Researcher: The target is Ribonuclease P protein component 1.

Target sequence: MRTKYNIARHELIGLDVAVMRSRNKSQVGLKGKIVDETAKTIIIGLNGNAEKSKRRVIPKAGTIFRVALDKGKVDIDGDIILGRPEDRIKKKLKKM

Starting minibinder: SYDEGLTDDQIQQVIAYANMTYDKGLDEVGEDASDEELLNAMADHLRDAARENGIPKKVSQFAVYRMVEMVVGDNPRMIERLLRRLGLPQ

Modelled complex:
């Protein structure tokens, strides 16, 4: 179950997301669904549910993501979700 | 790893070129084009940008990884085809 306390230990694909802060200001305000993830990037589908939604690649480092969870929205520092999903799921977080 | 060995600045370059070629590719071939047509257009725009701006081969290679992920997801065959089209290392 994904919560604000364990989100970095869970797969992110399928979550609604918005970019709240970014090193690249033109990416602030982008939102949609996470469709893929690499060690250092997130790919979002901008309109959230279209089969052929427009895509954007967003860096994890230096980005604040607002992610919709079961009990509301949580701001996640992209630095805490660095690493490949399979590697990150095994780690314990020291701070968020 | 698709991002292994890149500096933060190189990752920003990869992201910028992947997003730019995606926009230019869509403008060129249209939303109704096949995934292969779109990816070929994106690759040709990347090649033109690499020649004009002196993009390192490593940055171009990782941009191809992002471009393929954007259009068709994890598809090693398509990565191989685009790398071969661009004369980039596997």
């Amino acid at each position: 179950m994904r919560t604000k306390y364990n989100i970095a230990r869970h797969e992110l694909i399928g979550l609604d997301v918005a970019v709240m802060r970014s090193r690249n200001k033109s990416q602030v305000g982008l939102k949609g669904k996470i469709v893929d993830e690499t060690a250092k990037t997130i790919i979002i589908g901008l309109n959230g549910n279209a089969e052929k939604s427009k895509r954007r690649v967003i860096p994890k480092a230096g980005t604040i993501f607002r992610v919709a969870l079961d009990k509301g929205k949580v701001d996640i520092d992209g630095d805490i979700i660095l690493g490949r999903p399979e590697d990150r799921i095994k780690k314990k977080l020291k701070k968020m | 790893s698709y991002d292994e060995g890149l500096t933060d600045d190189q990752i920003q370059q990869v992201i910028a070129y992947a997003n730019m070629t995606y926009d230019k590719g869509l403008d060129e071939v249209g939303e109704d084009a096949s995934d292969e047509e779109l990816l070929n257009a994106m690759a040709d725009h990347l090649r033109d940008a690499a020649r004009e701006n002196g993009i390192p081969k490593k940055v171009s290679q990782f941009a191809v990884y992002r471009m393929v992920e954007m259009v068709v997801g994890d598809n090693p065959r398509m990565i191989e085809r685009l790398l071969r089209r661009l004369g980039l290392p596997q």

Modeller: All structures here are computer models, and their binding effects are predicted, not measured.

Researcher: The first step is p.Asp8Ile, in the binder's helix 1. What happens?

Modeller: It is predicted to impair binding greatly, so the starting design remains the incumbent, our best so far. Asp8 has no consistent target contact, yet with isoleucine the binder cannot be placed reliably. The contacts do not explain the loss.

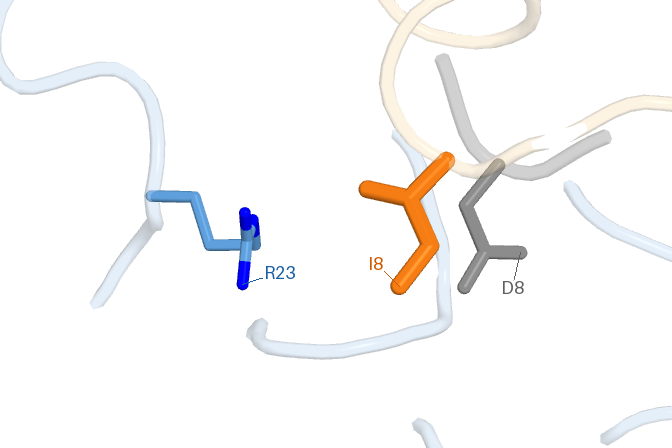
Binder p.Asp8Ile near target Arg23, with the old side chain gray, the new one orange and the target residue blue. Each close-up shows one of several predicted models, with close polar atoms joined by dashes; the text follows the consensus of the predictions, so the two can differ.

Researcher: What about p.Tyr22Trp, further along that helix?

Modeller: This change is predicted to impair binding severely. Tyr22 rests against target Lys54 and Arg55 and hydrogen-bonds to the Arg55 backbone. Tryptophan yields no dependable complex, perhaps because its larger ring, lacking a hydroxyl, cannot reproduce that fit.

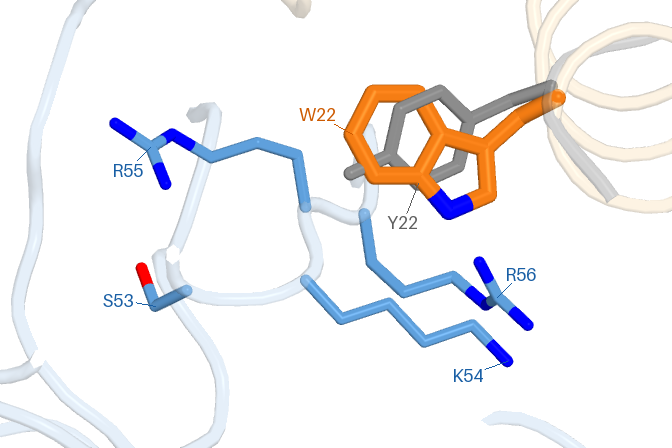
Binder p.Tyr22Trp laid onto the earlier pose, with target Ser53, Lys54, Arg55 and Arg56.

Researcher: And p.Asp35Leu, in helix 2?

Modeller: Leucine is predicted to impair binding sharply. Asp35 only grazes target Lys52, but the variant's placement becomes uncertain. Losing a negative charge near lysine may contribute, though so faint a contact explains little.

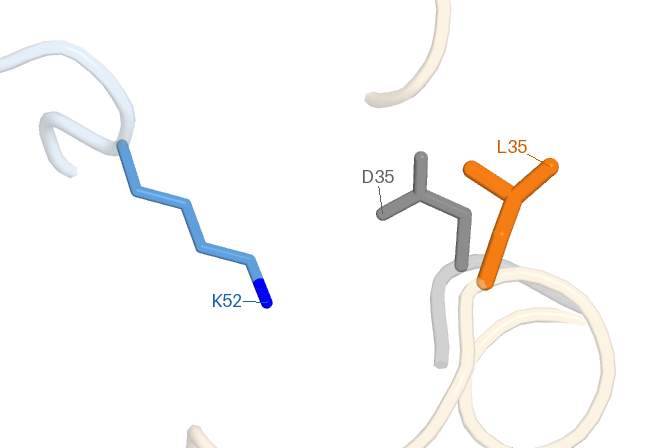
Binder p.Asp35Leu laid onto the earlier pose, with target Lys52.

Researcher: Back in helix 1, how does p.Asp8Asn fare?

Modeller: It is predicted to impair binding, though less than isoleucine, and again no reliable arrangement emerges. Both replacements remove a negative charge, which might stabilize the helix's beginning or attract target Arg23 from a distance.

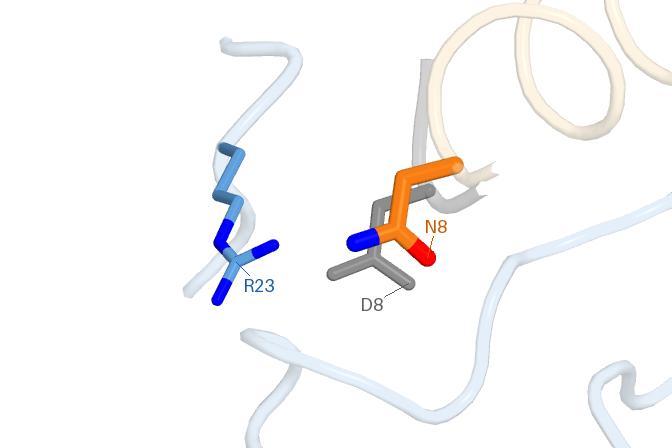
Binder p.Asp8Asn near target Arg23.

Researcher: What does p.Glu69Arg do in helix 3?

Modeller: It is predicted to improve binding, making this variant the incumbent. Glu69 touches target Ile43 but sits near the similarly charged Asp36. Arginine keeps the Ile43 contact and lies against Asp36 in a salt bridge, plausibly turning repulsion into attraction. Binder Arg66 also gains contact with target Thr38.

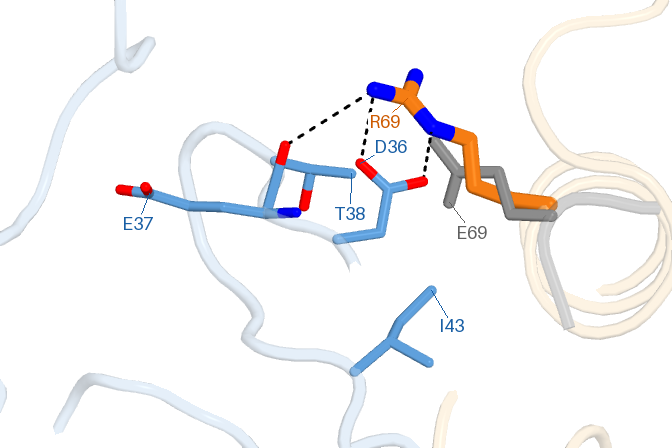
Binder p.Glu69Arg with target Asp36, Glu37, Thr38 and Ile43.

Researcher: And p.Arg66Leu, in the same helix?

Modeller: This step is predicted to improve binding greatly, and Leu66 joins Arg69 in the incumbent. Its contact shifts from target Thr38 to Thr41, while binder Arg69 loses its close packing against target Asp36. A compact nonpolar side chain may suit this strand surface better than a long, charged one.

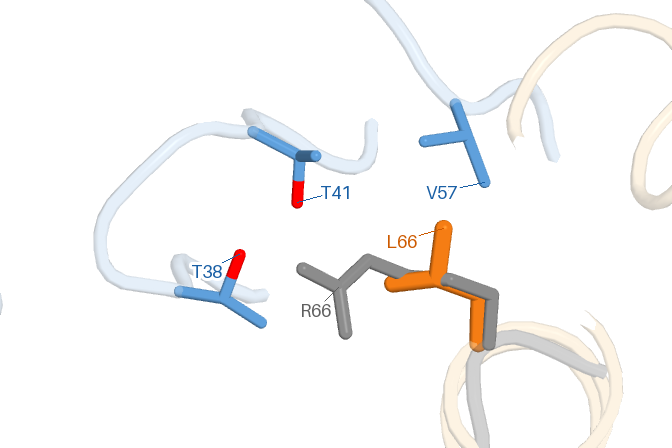
Binder p.Arg66Leu with target Thr38, Thr41 and Val57.

Researcher: What about p.Asp74Asn, in the following loop?

Modeller: Predicted binding is essentially unchanged, so Asp74 stays. Asparagine removes a negative charge near target Asp36 but forms no lasting contact. That repulsion apparently costs little.

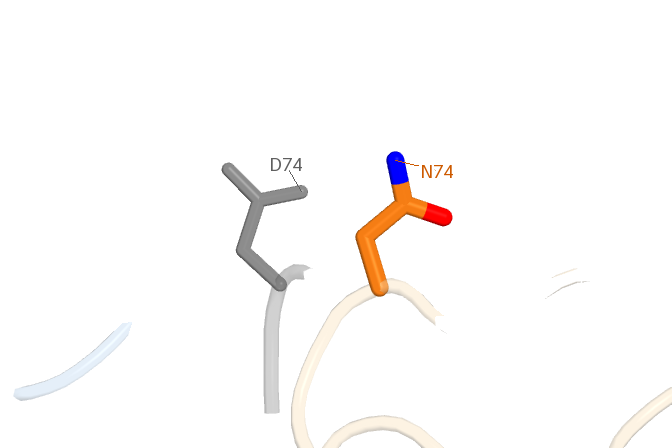
Binder p.Asp74Asn, with the old binder laid onto the new pose and no target residue close enough to draw.

Researcher: And the loop change p.Glu31Asp?

Modeller: It is predicted to leave binding about the same and is not kept. Neither acidic side chain engages the target consistently.

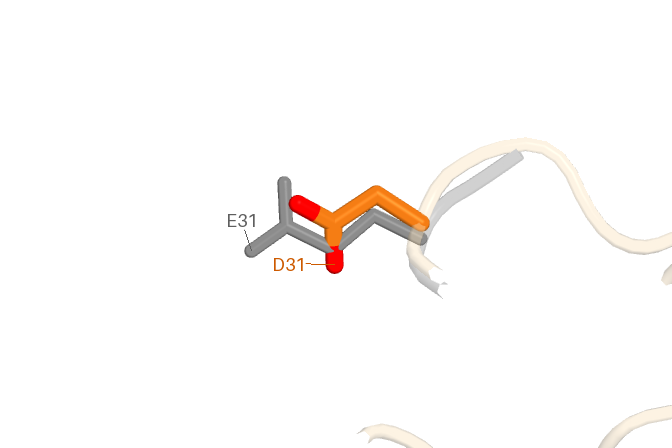
Binder p.Glu31Asp, with no target residue close enough to draw.

Researcher: How does p.Met70Glu fare in helix 3?

Modeller: Little difference in binding is predicted, and Met70 stays. Methionine lies against target Arg55 and Val57. Glu70 retains the Val57 contact and hydrogen-bonds to Arg55 through its own backbone, which may offset the lost packing.

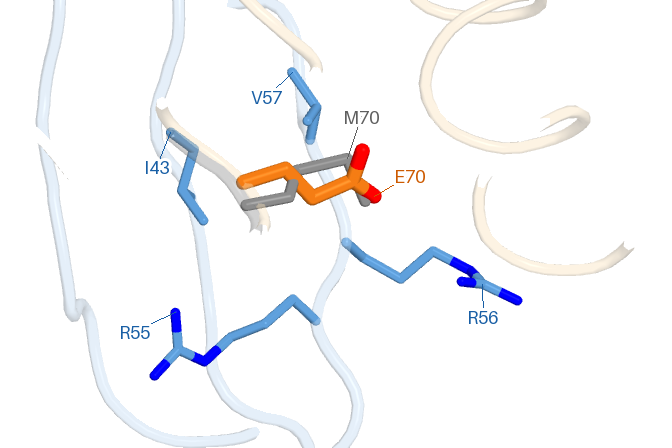
Binder p.Met70Glu with target Ile43, Arg55, Arg56 and Val57.

Researcher: What follows from p.Tyr22Val in helix 1?

Modeller: Valine is predicted to impair binding. It merely brushes target Lys52, Arg55 and Arg56, apparently too short to supply tyrosine's packing and unable to make its hydrogen bond. Binder Met70 also loses its packing against target Arg55. Binder Leu26 and Asp35 gain contacts with target Ser53 and Lys52, respectively, without making up the difference.

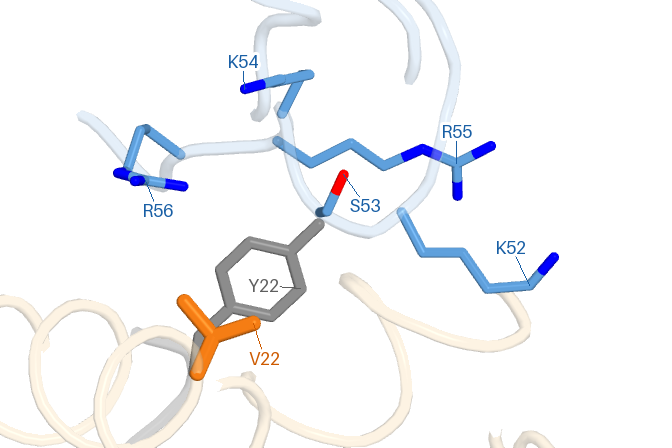
Binder p.Tyr22Val with target Lys52, Ser53, Lys54, Arg55 and Arg56.

Researcher: And p.Ile15Lys, in the middle of that helix?

Modeller: That is predicted to impair binding severely. Ile15 nestles against target Thr41, Val57 and Pro59, whereas lysine gives no trustworthy complex. Burying a charge on this largely nonpolar patch is probably costly.

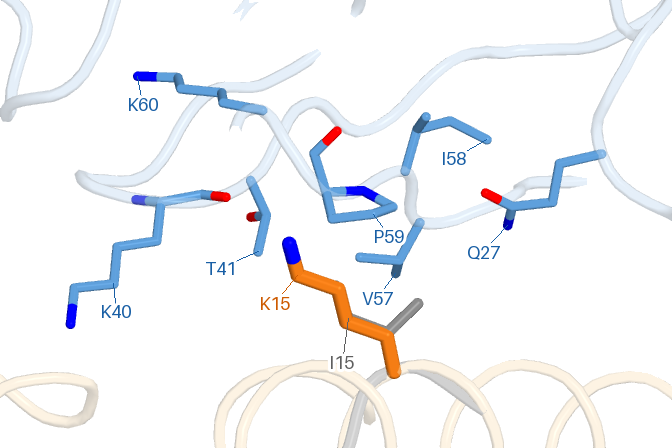
Binder p.Ile15Lys laid onto the earlier pose, with target residues including Thr41, Val57 and Pro59.

Researcher: What about p.Asp9Tyr, near the helix's beginning?

Modeller: Predicted binding holds roughly level, and Asp9 stays. Its salt bridge to target Arg23 disappears, as does binder Gln12's contact with that arginine, and tyrosine finds no steady partner. These interactions seem dispensable.

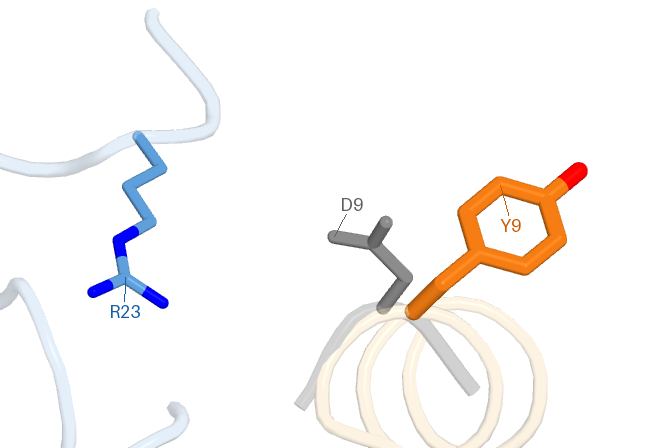
Binder p.Asp9Tyr near target Arg23.

Researcher: And p.Val14Ala, also in helix 1?

Modeller: Alanine is predicted to improve binding and enters the incumbent alongside Leu66 and Arg69. Neither residue at position 14 holds a target contact, but binder Leu66 now reaches target Val57. The smaller side chain may let the helices settle differently, an indirect effect the contacts cannot establish.

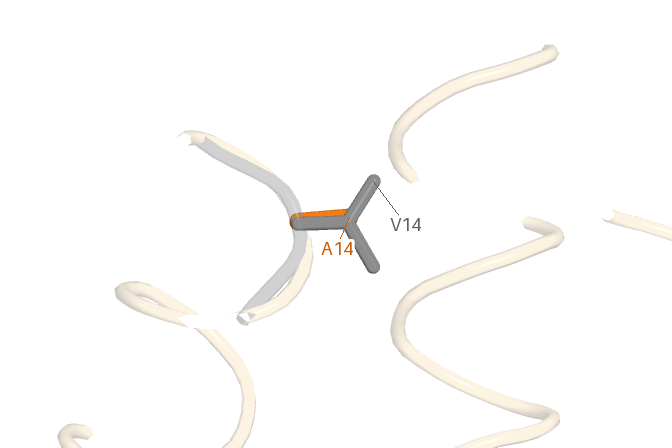
Binder p.Val14Ala, with no target residue close enough to draw.

Researcher: What does p.Asn19Glu do further along?

Modeller: It is predicted to impair binding. Asn19 contacts target Arg56 and Val57 and hydrogen-bonds to the Val57 backbone. Glutamate keeps the bond and the Arg56 contact but loses the Val57 packing. Binder Ile15 and Gln12 lose target Thr41 and Arg23, respectively, although binder Asp8 gains a salt bridge to Arg23. The longer side chain may disturb a close fit.

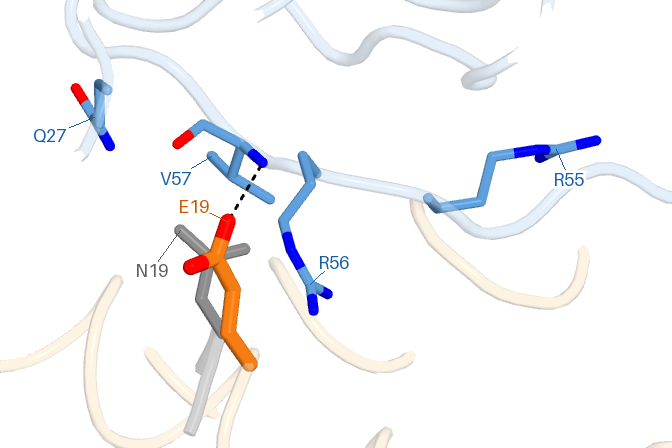
Binder p.Asn19Glu with target Gln27, Arg55, Arg56 and Val57.

Researcher: And p.Thr7Ser, in the loop before helix 1?

Modeller: This step is predicted to be about neutral for binding, so Thr7 remains. Neither side chain has a persistent partner on the target.

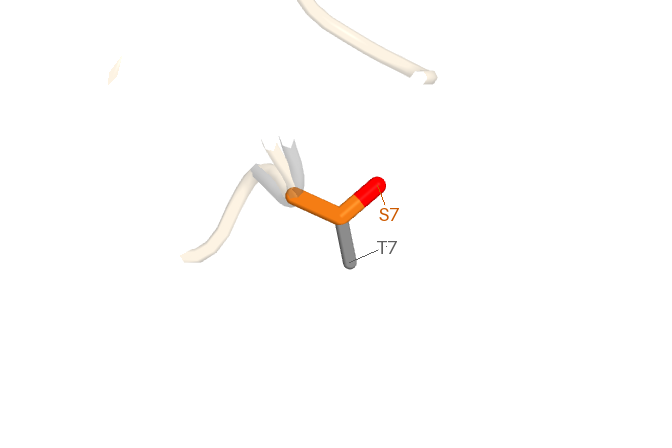
Binder p.Thr7Ser, with no target residue close enough to draw.

Researcher: How about p.Ile11Asp, within helix 1?

Modeller: No appreciable shift in binding is predicted, and Ile11 stays. Both residues lie against target Lys40, and aspartate adds a salt bridge. That lysine also gains contact with binder Phe62 and a hydrogen bond with the binder's Asp3 backbone, while binder Asp23 pairs with target Lys54. The cost of stripping water from charged groups may cancel these gains.

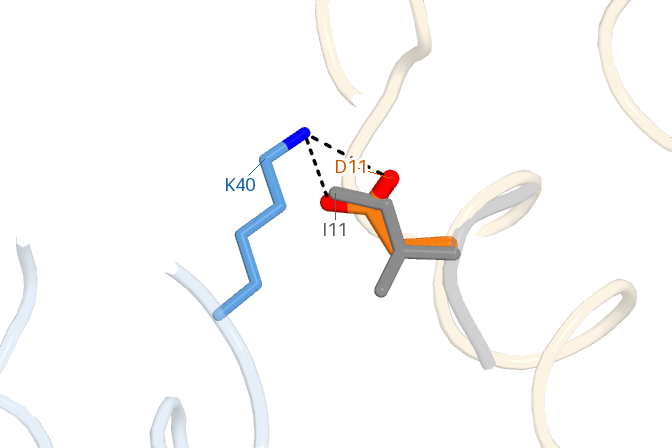
Binder p.Ile11Asp with target Lys40.

Researcher: What happens with p.Tyr22Pro?

Modeller: Proline is predicted to impair binding greatly. Tyrosine's interactions with target Lys54 and Arg55 give way to a contact with Ser53. Among other shifts, binder Tyr65 loses target Thr38, binder Asp74 approaches the like-charged target Asp36, and target Arg23 trades binder Asp9 and Gln12 for Asp8. Besides removing the aromatic ring, proline probably distorts helix 1.

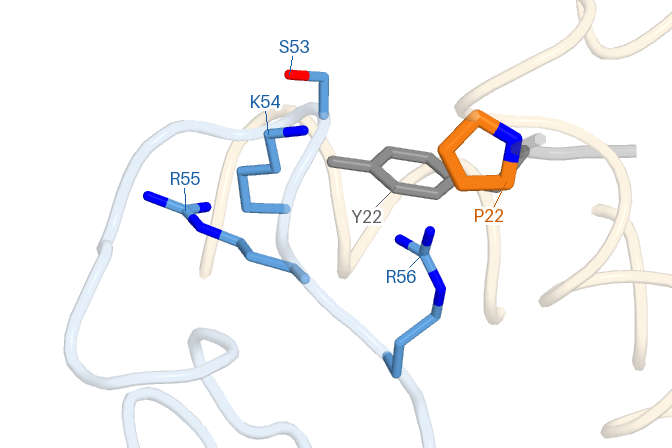
Binder p.Tyr22Pro with target Ser53, Lys54, Arg55 and Arg56.

Researcher: And p.Ile15Tyr?

Modeller: The change is predicted to impair binding heavily. Tyrosine still touches target Thr41, Val57 and Pro59, but binder Ile11 loses target Lys40, and binder Asp9 and Gln12 lose target Arg23. Binder Asp3 gains a salt bridge to Lys40, and binder Met70 meets target Arg56. The bulky ring may force the surrounding interface to shift.

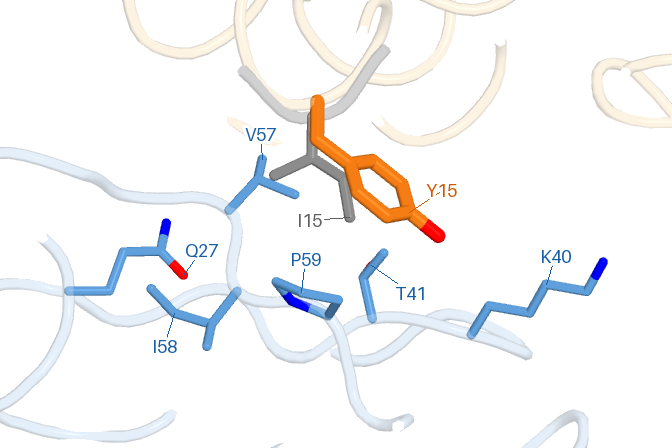
Binder p.Ile15Tyr with target residues including Lys40, Thr41, Val57 and Pro59.

Researcher: What does p.Tyr22Trp do on the present incumbent?

Modeller: Here it is predicted to impair binding, so Tyr22 stays. Tryptophan rests against target Arg55 but lacks tyrosine's Lys54 contact and its hydrogen bond to the Arg55 backbone, which likely explains the loss. Binder Met70 gains target Ile43, while binder Gln12 loses target Pro59.

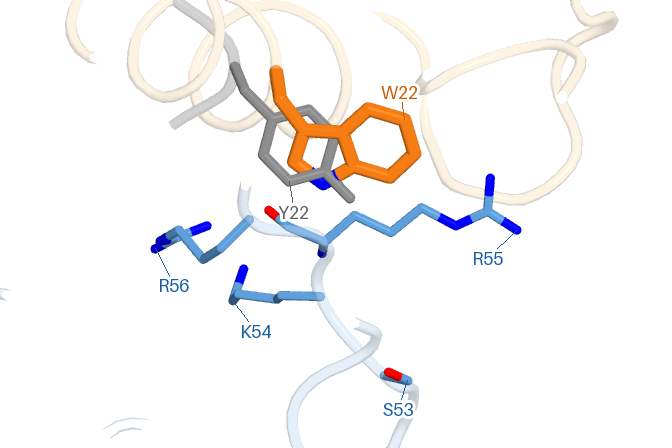
Binder p.Tyr22Trp with target Ser53, Lys54, Arg55 and Arg56.

Researcher: Which design ranks best overall?

Modeller: The one combining p.Glu69Arg, p.Arg66Leu and p.Val14Ala. Together they are predicted to improve binding greatly over the start, with a confidently modelled interface.

Its sequence: SYDEGLTDDQIQQAIAYANMTYDKGLDEVGEDASDEELLNAMADHLRDAARENGIPKKVSQFAVYLMVRMVVGDNPRMIERLLRRLGLPQ

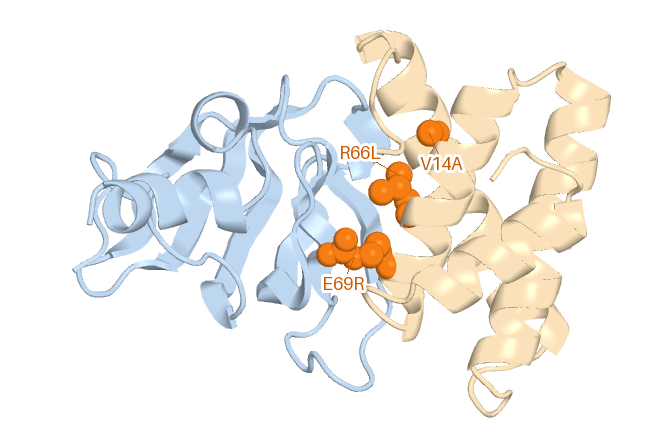
The whole final complex, with the target pale blue, the binder pale orange and side chains differing from the start as orange spheres.

Researcher: What does this target want from a binder?

Modeller: The predictions favor a close fit along the target strand from Arg55 to Pro59. On binder helix 1, that means branched, nonpolar Ile15 against target Thr41, Val57 and Pro59, with compact, polar Asn19 and aromatic Tyr22 hydrogen-bonding to the strand's backbone. Small Ala14 appears to help indirectly. On helix 3, they favor nonpolar Leu66 near target Val57 and positive Arg69 opposite target Asp36.

They disfavor lysine or a bulky ring at binder position 15, glutamate at 19, and tryptophan, valine or proline at 22. They also favor keeping binder Asp8 and Asp35, despite how little either touches the target.